Side-chain replacements in a minibinder against a Thermus Uma2 family endonuclease

The binder covers a mixed surface on its target, a Uma2 family endonuclease from Thermus: a loop near the N-terminus, a helix and largely hydrophobic strands, and a patch rich in charged residues. Every structure and outcome here is computed, and no binding has been measured.

Target sequence: MGTAPKLLSLEAYLEREARSPRKHEFVEGVAYALAGANARHNLLVSNLLYLLRRGAEGKPCRVFPSDMRLKVGNRVYYPDLTVVCHPVDLEAMYLEDACLVVEVLSPKTASIDAREKRTAYLGLPGLKGYLMVDSRRPSLTLYRKTAEGLVEERGRLRLPCLDLELDPEEVYRF

Starting binder, 81 residues: SEEEYSPEQRRVPIRWVLDRGFADRRRDADDEEDRLTDEEFYQDLLDRFLETMAFAQPEYDKDPEYRRRLRREFFEELRRR

Predicted structure:
């Protein structure tokens, strides 16, 4: 089966989402409401934001928290963190590329298969890495895009874009 | 005024919500701390479907009969699993 039947155009989604009191992800013509995140998820994102922003100091990279929309073809997501190392229009309401995307996985917020998001993000021309952070266990998985293909790495990681060493002990420290 | 989506058009977001929900639940089955009851799980998925439709066709969202149809269609698809 090809693409799902479209209920909304991307343009209509973007217009409505700008005025919406609730966030929706958009996938091929369908907008899905996001669930709220629990305290553990929020603390993980907070720790990651701190670590990534520290790693971005002195570099041409910006780290966006979870309120920033990222457009990937006919999809729009709200990654938990997005790292952008190219110039950004500060008035933009969504991003169209990224260097690194971070998602914290939670049963309550997982409305879309992680494999589908992974495939979509890794399709962005500027993306060098996709970091999956397990919300329940101290487990980090980095999918890194290289000239030879996709490399999956776990544990203590060296993040692309920021040249930052990421230690699970620092990420999961509450 | 725009026509209400047909039952076939509405089946798309229902199946999307169910497919993702069940895929995520299989991963969560190995983590006893995060296990939702069946009722909690289905209610969460239904709520997401209802919000999807309210976002897509807000003009129909306040009609109780429309909302009953949405619920019926959701549970019909759920039973096919």
């Amino acid at each position: 089966m090809g693409t799902a039947p479209k209920l909304l155009s991307l343009e209509a989604y973007l217009e409505r989402e700008a005025r919406s009191p609730r966030k929706h992800e958009f996938v091929e013509g369908v907008a899905y409401a996001l669930a709220g995140a629990n305290a553990r998820h929020n603390l993980l994102v907070s720790n990651l934001l701190y670590l990534l922003r520290r790693g971005a100091e002195g570099k041409p990279c910006r780290v966006f928290p979870s309120d920033m929309r990222l457009k990937v073809g006919n999809r729009v997501y709200y990654p938990d963190l997005t790292v952008v190392c190219h110039p950004v229009d500060l008035e933009a309401m969504y991003l169209e590329d990224a260097c690194l995307v971070v998602e914290v996985l939670s049963p309550k917020t997982a409305s879309i298969d992680a494999r589908e998001k992974r495939t979509a993000y890794l399709g962005l021309p500027g993306l060098k890495g996709y970091l999956m952070v397990d919300s329940r266990r101290p487990s980090l998985t980095l999918y890194r895009k290289t000239a030879e293909g996709l490399v999956e790495e776990r544990g203590r990681l060296r993040l692309p874009c920021l040249d930052l060493e990421l230690d699970p002990e620092e990420v999961y420290r509450f | 005024s725009e026509e209400e989506y047909s039952p076939e058009q509405r089946r798309v977001p229902i199946r999307w919500v169910l497919d993702r929900g069940f895929a995520d639940r299989r991963r969560d089955a190995d983590d006893e701390e995060d296990r939702l009851t069946d009722e909690e799980f289905y209610q969460d998925l239904l709520d997401r479907f209802l919000e999807t439709m309210a976002f897509a066709q807000p003009e129909y969202d306040k009609d109780p009969e429309y909302r009953r149809r949405l619920r019926r269609e959701f549970f019909e698809e759920l039973r096919r699993r």

The binder meets this surface mainly through its first and second helices. Each round alters the reference, the best design so far, and is judged against it. Residues belong to the binder unless marked as the target's.

Round 1. Does T52I, in the second helix, impair binding to the target? Prediction: No, it greatly improves modelled binding. Threonine hydrogen-bonds to the backbone of target A31, whereas isoleucine rests against target V30 and Y32, a strand surface that probably suits a nonpolar partner. The binder also shifts, bringing W16 onto target V30 while E51 leaves target H24 and D31 leaves target R136. T52I is carried forward.

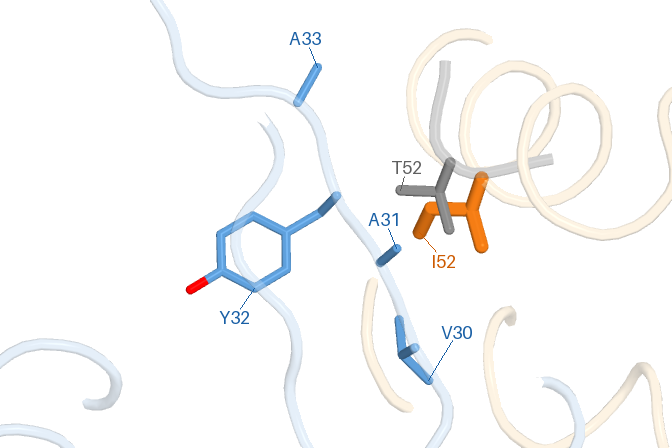
T52I with target V30, A31, Y32 and A33, showing the old side chain in gray, the new in orange and target residues in blue. Here and below, any dashes link polar atoms that lie close in one sampled model; the discussion ignores those that don't recur across predictions.

Round 2. What does D28N, in the first helix, do to the interaction? Prediction: It tightens the computed interaction. Aspartate has no lasting partner, and asparagine only grazes target K108. The replacement removes a negative charge while keeping the shape, but so faint a contact does not explain the gain. D28N joins the reference.

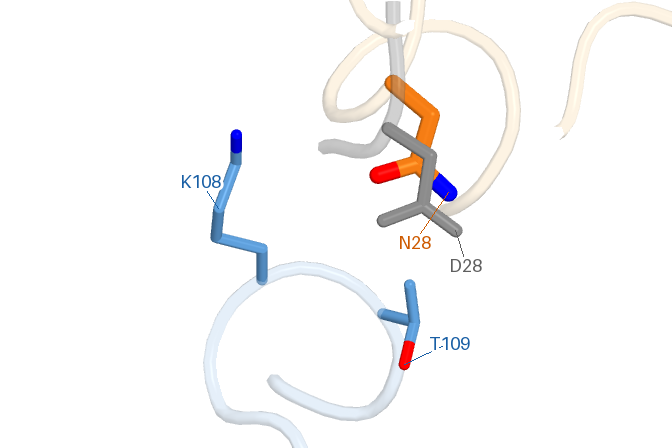
D28N with target K108 and T109.

Round 3. Do Y5L and V12Y together make this a weaker binder? Prediction: Yes, weaker, and neither is kept. In the opening loop, L5 still touches target L7 but lacks tyrosine's hydrogen bond to the backbone of target L8. In the first helix, Y12 trades valine's contacts with target P5 and L7 for target K6, V30 and the E28 backbone. Q9 also loses its hold on the target's N-terminal loop. Either replacement could be responsible.

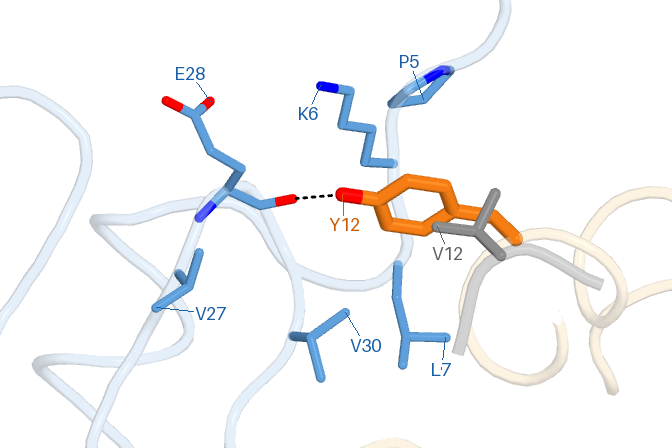
V12Y with target P5, K6, L7, E28 and V30.

Round 4. Do D24G and F55I impair binding? Prediction: Yes, severely, and the reference stands. The variant cannot be placed reliably on the target, so its contacts are unknown. In the reference, D24 merely brushes target T109, while the F55 ring nestles among target L8, Y13, R16, H24 and A31. Isoleucine may fill that pocket poorly, and glycine may destabilize the first helix, but the effects cannot be separated.

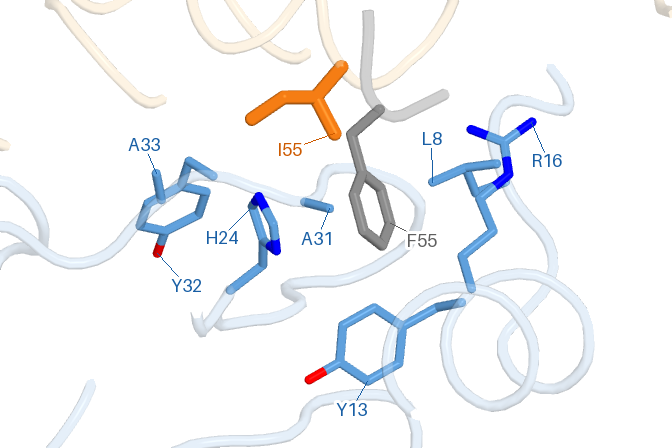
F55I with target L8, Y13, R16, H24 and A31.

Round 5. What does the loop replacement D34L do to the interaction? Prediction: Nothing notable; the modelled interaction holds. Aspartate has no stable contact in the reference, while leucine leans on target P107. This nonpolar contact seems to add little by itself, and the reference is unchanged.

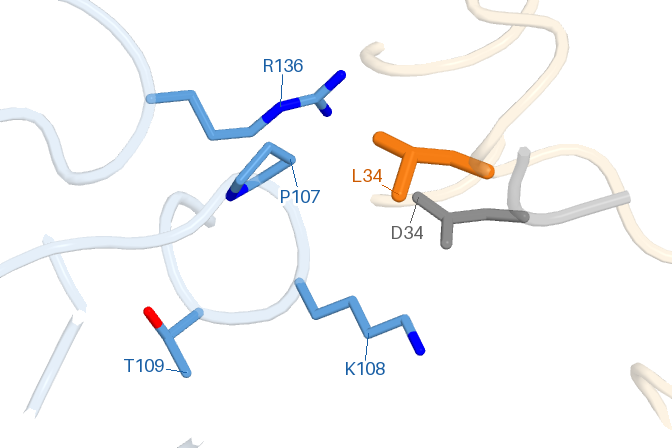
D34L with target P107, K108, T109 and R136.

Round 6. Does pairing R27A with D34L make the binder weaker? Prediction: Not weaker; it is expected to be stronger. R27, in the first helix, touches and hydrogen-bonds to target S111 but sits near the positive charge of target R115. Alanine makes no lasting contact, and L34 again meets target P107. Since D34L alone changes little, relief of charge repulsion is the likely cause, though the replacements may cooperate. Both enter the reference, in which D31 now forms a salt bridge with target R136.

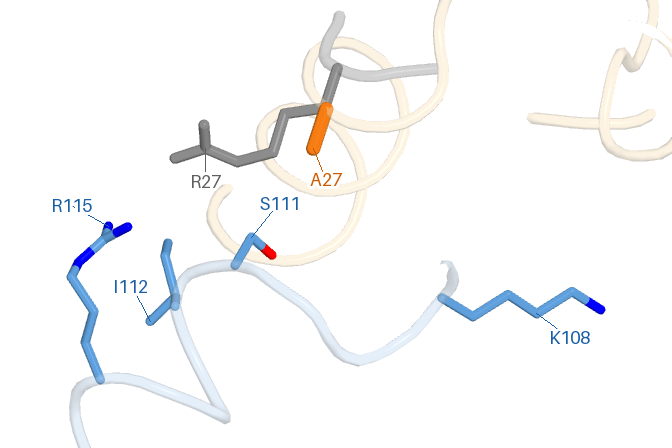
R27A with target K108, S111, I112 and R115.

Round 7. Does D31S impair binding? Prediction: No, computed binding is left about intact. Serine gives up this loop position's salt bridge with target R136 and finds no other partner. The bridge appears dispensable, perhaps because water competes well for charges on a loop. The reference keeps D31.

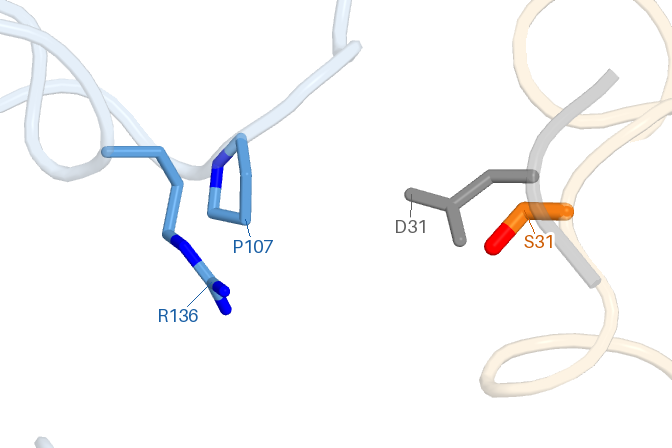
D31S with target P107 and R136.

Round 8. How does Y5W affect the interaction? Prediction: Hardly at all, so Y5 stays. Tryptophan keeps the contact with target L7 and lies against target L8 instead of hydrogen-bonding to its backbone. Q9 loses touch with target L7, and N28 loses a hydrogen bond that it makes to the target P107 backbone in the current reference. The broader ring may offset these losses.

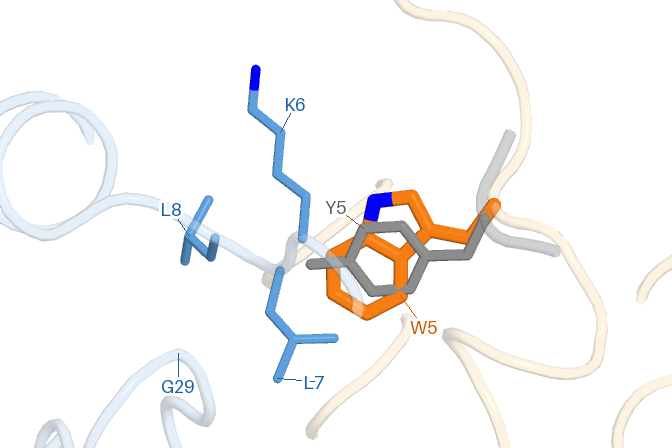
Y5W with target K6, L7, L8 and G29.

Round 9. Is the binder weaker with R20L, in the first helix? Prediction: Yes, it is modelled as weaker. Leucine preserves arginine's packing against target I112 and D113 but cannot form its salt bridges with target D113 and E116. Although P13 gains contact with target V30, this acidic patch seems to need a positive charge as well as packing. R20 stays.

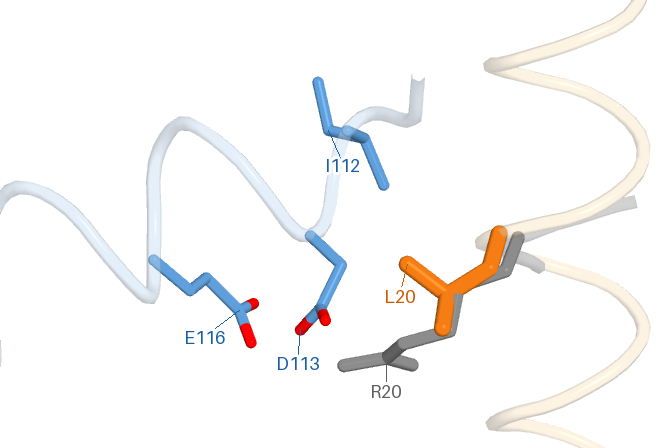
R20L with target I112, D113 and E116.

Round 10. Do R20M and A56W impair binding? Prediction: Yes, greatly, and both are dropped. No dependable bound arrangement emerges, so only the old contacts offer clues. Methionine cannot reproduce the salt bridges of R20 with target D113 and E116. Tryptophan may crowd the end of the second helix, where the A56 backbone hydrogen-bonds to target R16. Neither effect is isolated.

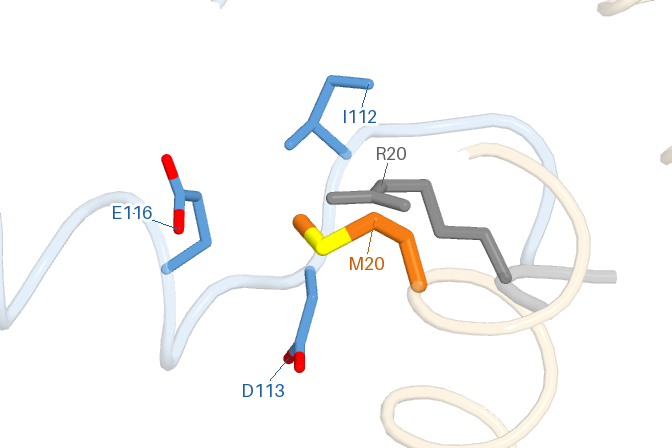
R20M with target I112, D113 and E116.

Round 11. What do L34E and A56Y do to the interaction? Prediction: They loosen it greatly, and neither is kept. Glutamate loses leucine's contact with target P107. Y56 retains the backbone hydrogen bond to target R16 and reaches target L8 and the G29 backbone. D24 gains a hydrogen bond to the target I112 backbone, but Y5, Q9 and N28 lose theirs to the target's backbone. Bulk at position 56 may displace the binder, although L34E could also contribute.

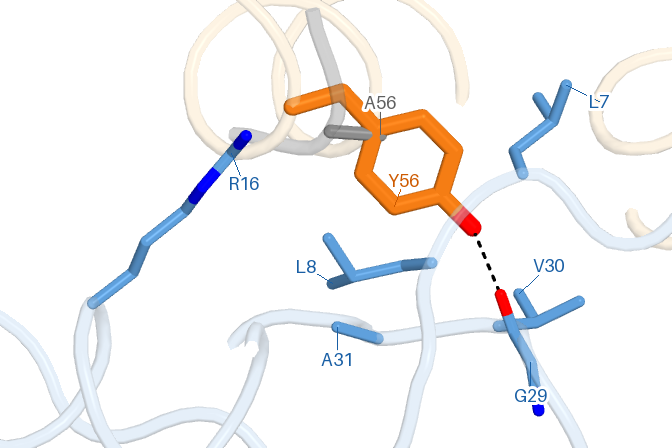
A56Y with target L7, L8, R16 and G29.

Round 12. Does Y5L alone make this a weaker binder? Prediction: Yes, far weaker, so the reference stands. Leucine touches target L7 but loses the hydrogen bond to the target L8 backbone. Q9 lets go of target K6 and L7, and V12 of target L7, while new contacts from P13, D24 and A56 fail to compensate. Since tryptophan is tolerated without that hydrogen bond, what seems to matter is an aromatic side chain long enough to reach target L8.

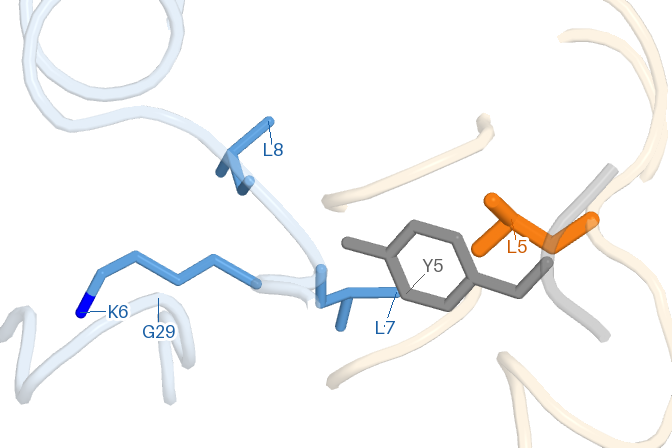
Y5L with target K6, L7, L8 and G29.

Round 13. Does E8Q, early in the first helix, impair binding? Prediction: No, expected binding is about the same. Glutamate skims target P5, and glutamine settles against it more fully. Neither the charge nor the closer fit appears to count for much, and the reference retains E8.

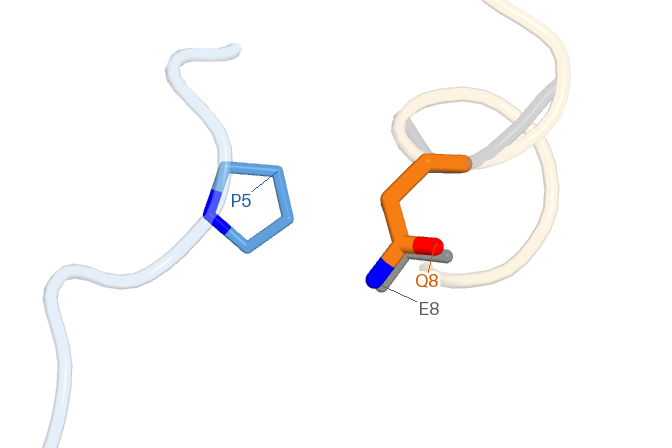
E8Q with target P5.

Round 14. What do I52L and F55Y do to the interaction? Prediction: They loosen the modelled interaction. Leucine meets target V30 and Y32 as isoleucine does, and tyrosine keeps phenylalanine's pocket contacts while adding hydrogen bonds to target E17. Elsewhere, D31 parts from target R136 and L34 from target P107. Altered branching or the cost of burying a hydroxyl could matter, but the contacts give no clear cause. Neither replacement is kept.

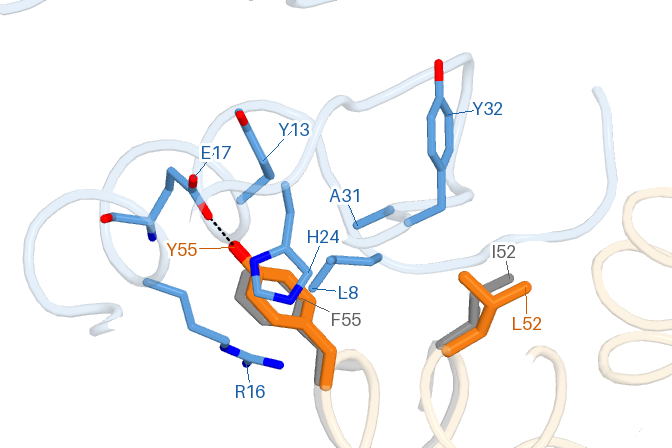
F55Y and I52L with target L8, Y13, R16, E17, H24, A31 and Y32.

Round 15. Is the binder weaker with Q57W, just beyond the second helix? Prediction: Yes, it is computed to be weaker, and Q57 stays. Both side chains only brush target R16. Y5 loses its hydrogen bond to target L8, and target L7 exchanges Q9 and V12 for P13, M53 and A56. The harm may therefore be indirect, arising from how the binder sits on that loop.

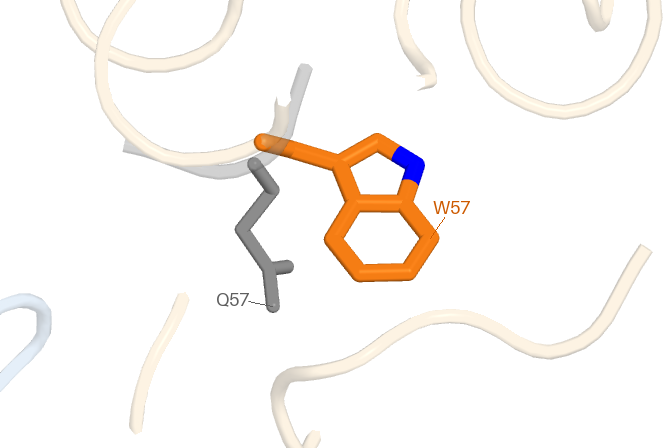
Q57W, with no target residue near enough to be drawn.

Round 16. Do Q9F and E33N impair binding? Prediction: Yes, modelled binding falls sharply. Q9 lies against target P5 and L7 and hydrogen-bonds to the target K6 backbone, whereas phenylalanine keeps only the L7 contact. Y5 detaches from that loop, and V12 leaves target L7. Position 33 has no stable contact in either form, so suspicion falls on Q9F, though it is not tested alone. Both are dropped.

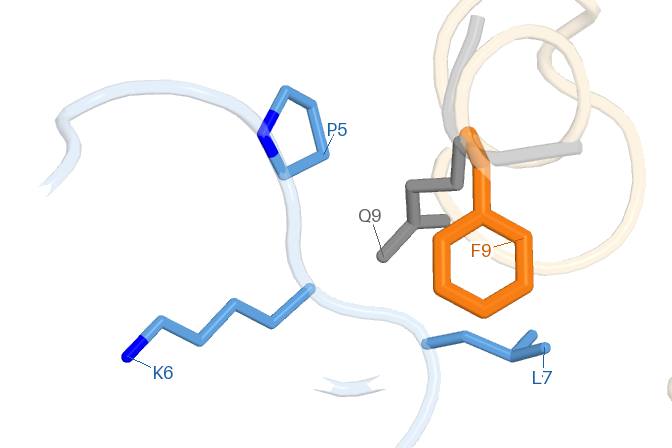
Q9F with target P5, K6 and L7.

Round 17. What does R20N do to the interaction? Prediction: It loosens it, and R20 stays. Asparagine touches target S111 and hydrogen-bonds to the target D113 backbone, but the salt bridges with target D113 and E116 disappear, as does the packing on target I112. New contacts from P13 and D24 do not make up the difference. Polarity without charge and reach appears insufficient here.

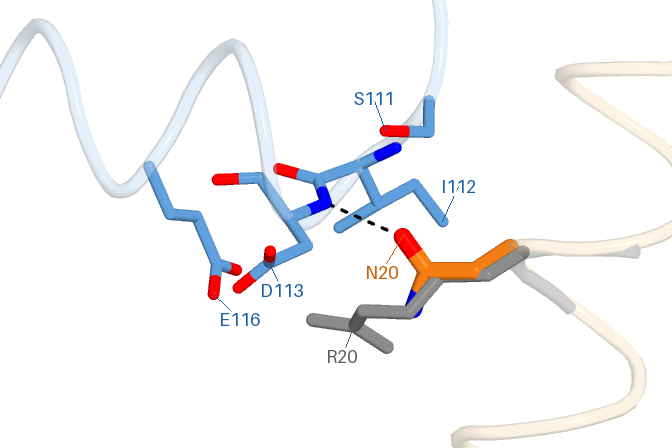
R20N with target S111, I112, D113 and E116.

The best design overall is the reference from round 6. It carries R27A, D28N, D34L and T52I, has a confidently modelled interface, and is predicted to bind far better than the start.

Final sequence: SEEEYSPEQRRVPIRWVLDRGFADRRANADDEELRLTDEEFYQDLLDRFLEIMAFAQPEYDKDPEYRRRLRREFFEELRRR

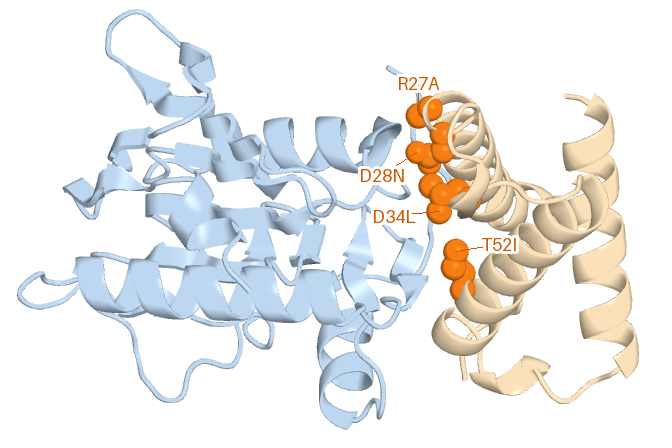
The whole final complex, with the target pale blue, the binder pale orange and side chains that differ from the start as orange spheres.

The predictions favor a nonpolar core, with I52 and W16 against target V30 and Y32, and F55 in the pocket lined by target L8, Y13, R16, H24 and A31. Along the target's N-terminal loop they favor tyrosine or tryptophan at position 5, supported by a hydrogen-bonding Q9 and a compact V12. At the charged patch they favor arginine at 20, facing target D113 and E116, a small neutral residue at 27, near target R115, and asparagine over aspartate at 28. Positions 8, 31 and 34 tolerate the single replacements tried.

The predictions argue against an uncharged residue at 20, leucine at 5 and tryptophan at 57. Less certainly, because the evidence comes from paired replacements, they also disfavor large rings at 9 or 56 and departures from phenylalanine at 55.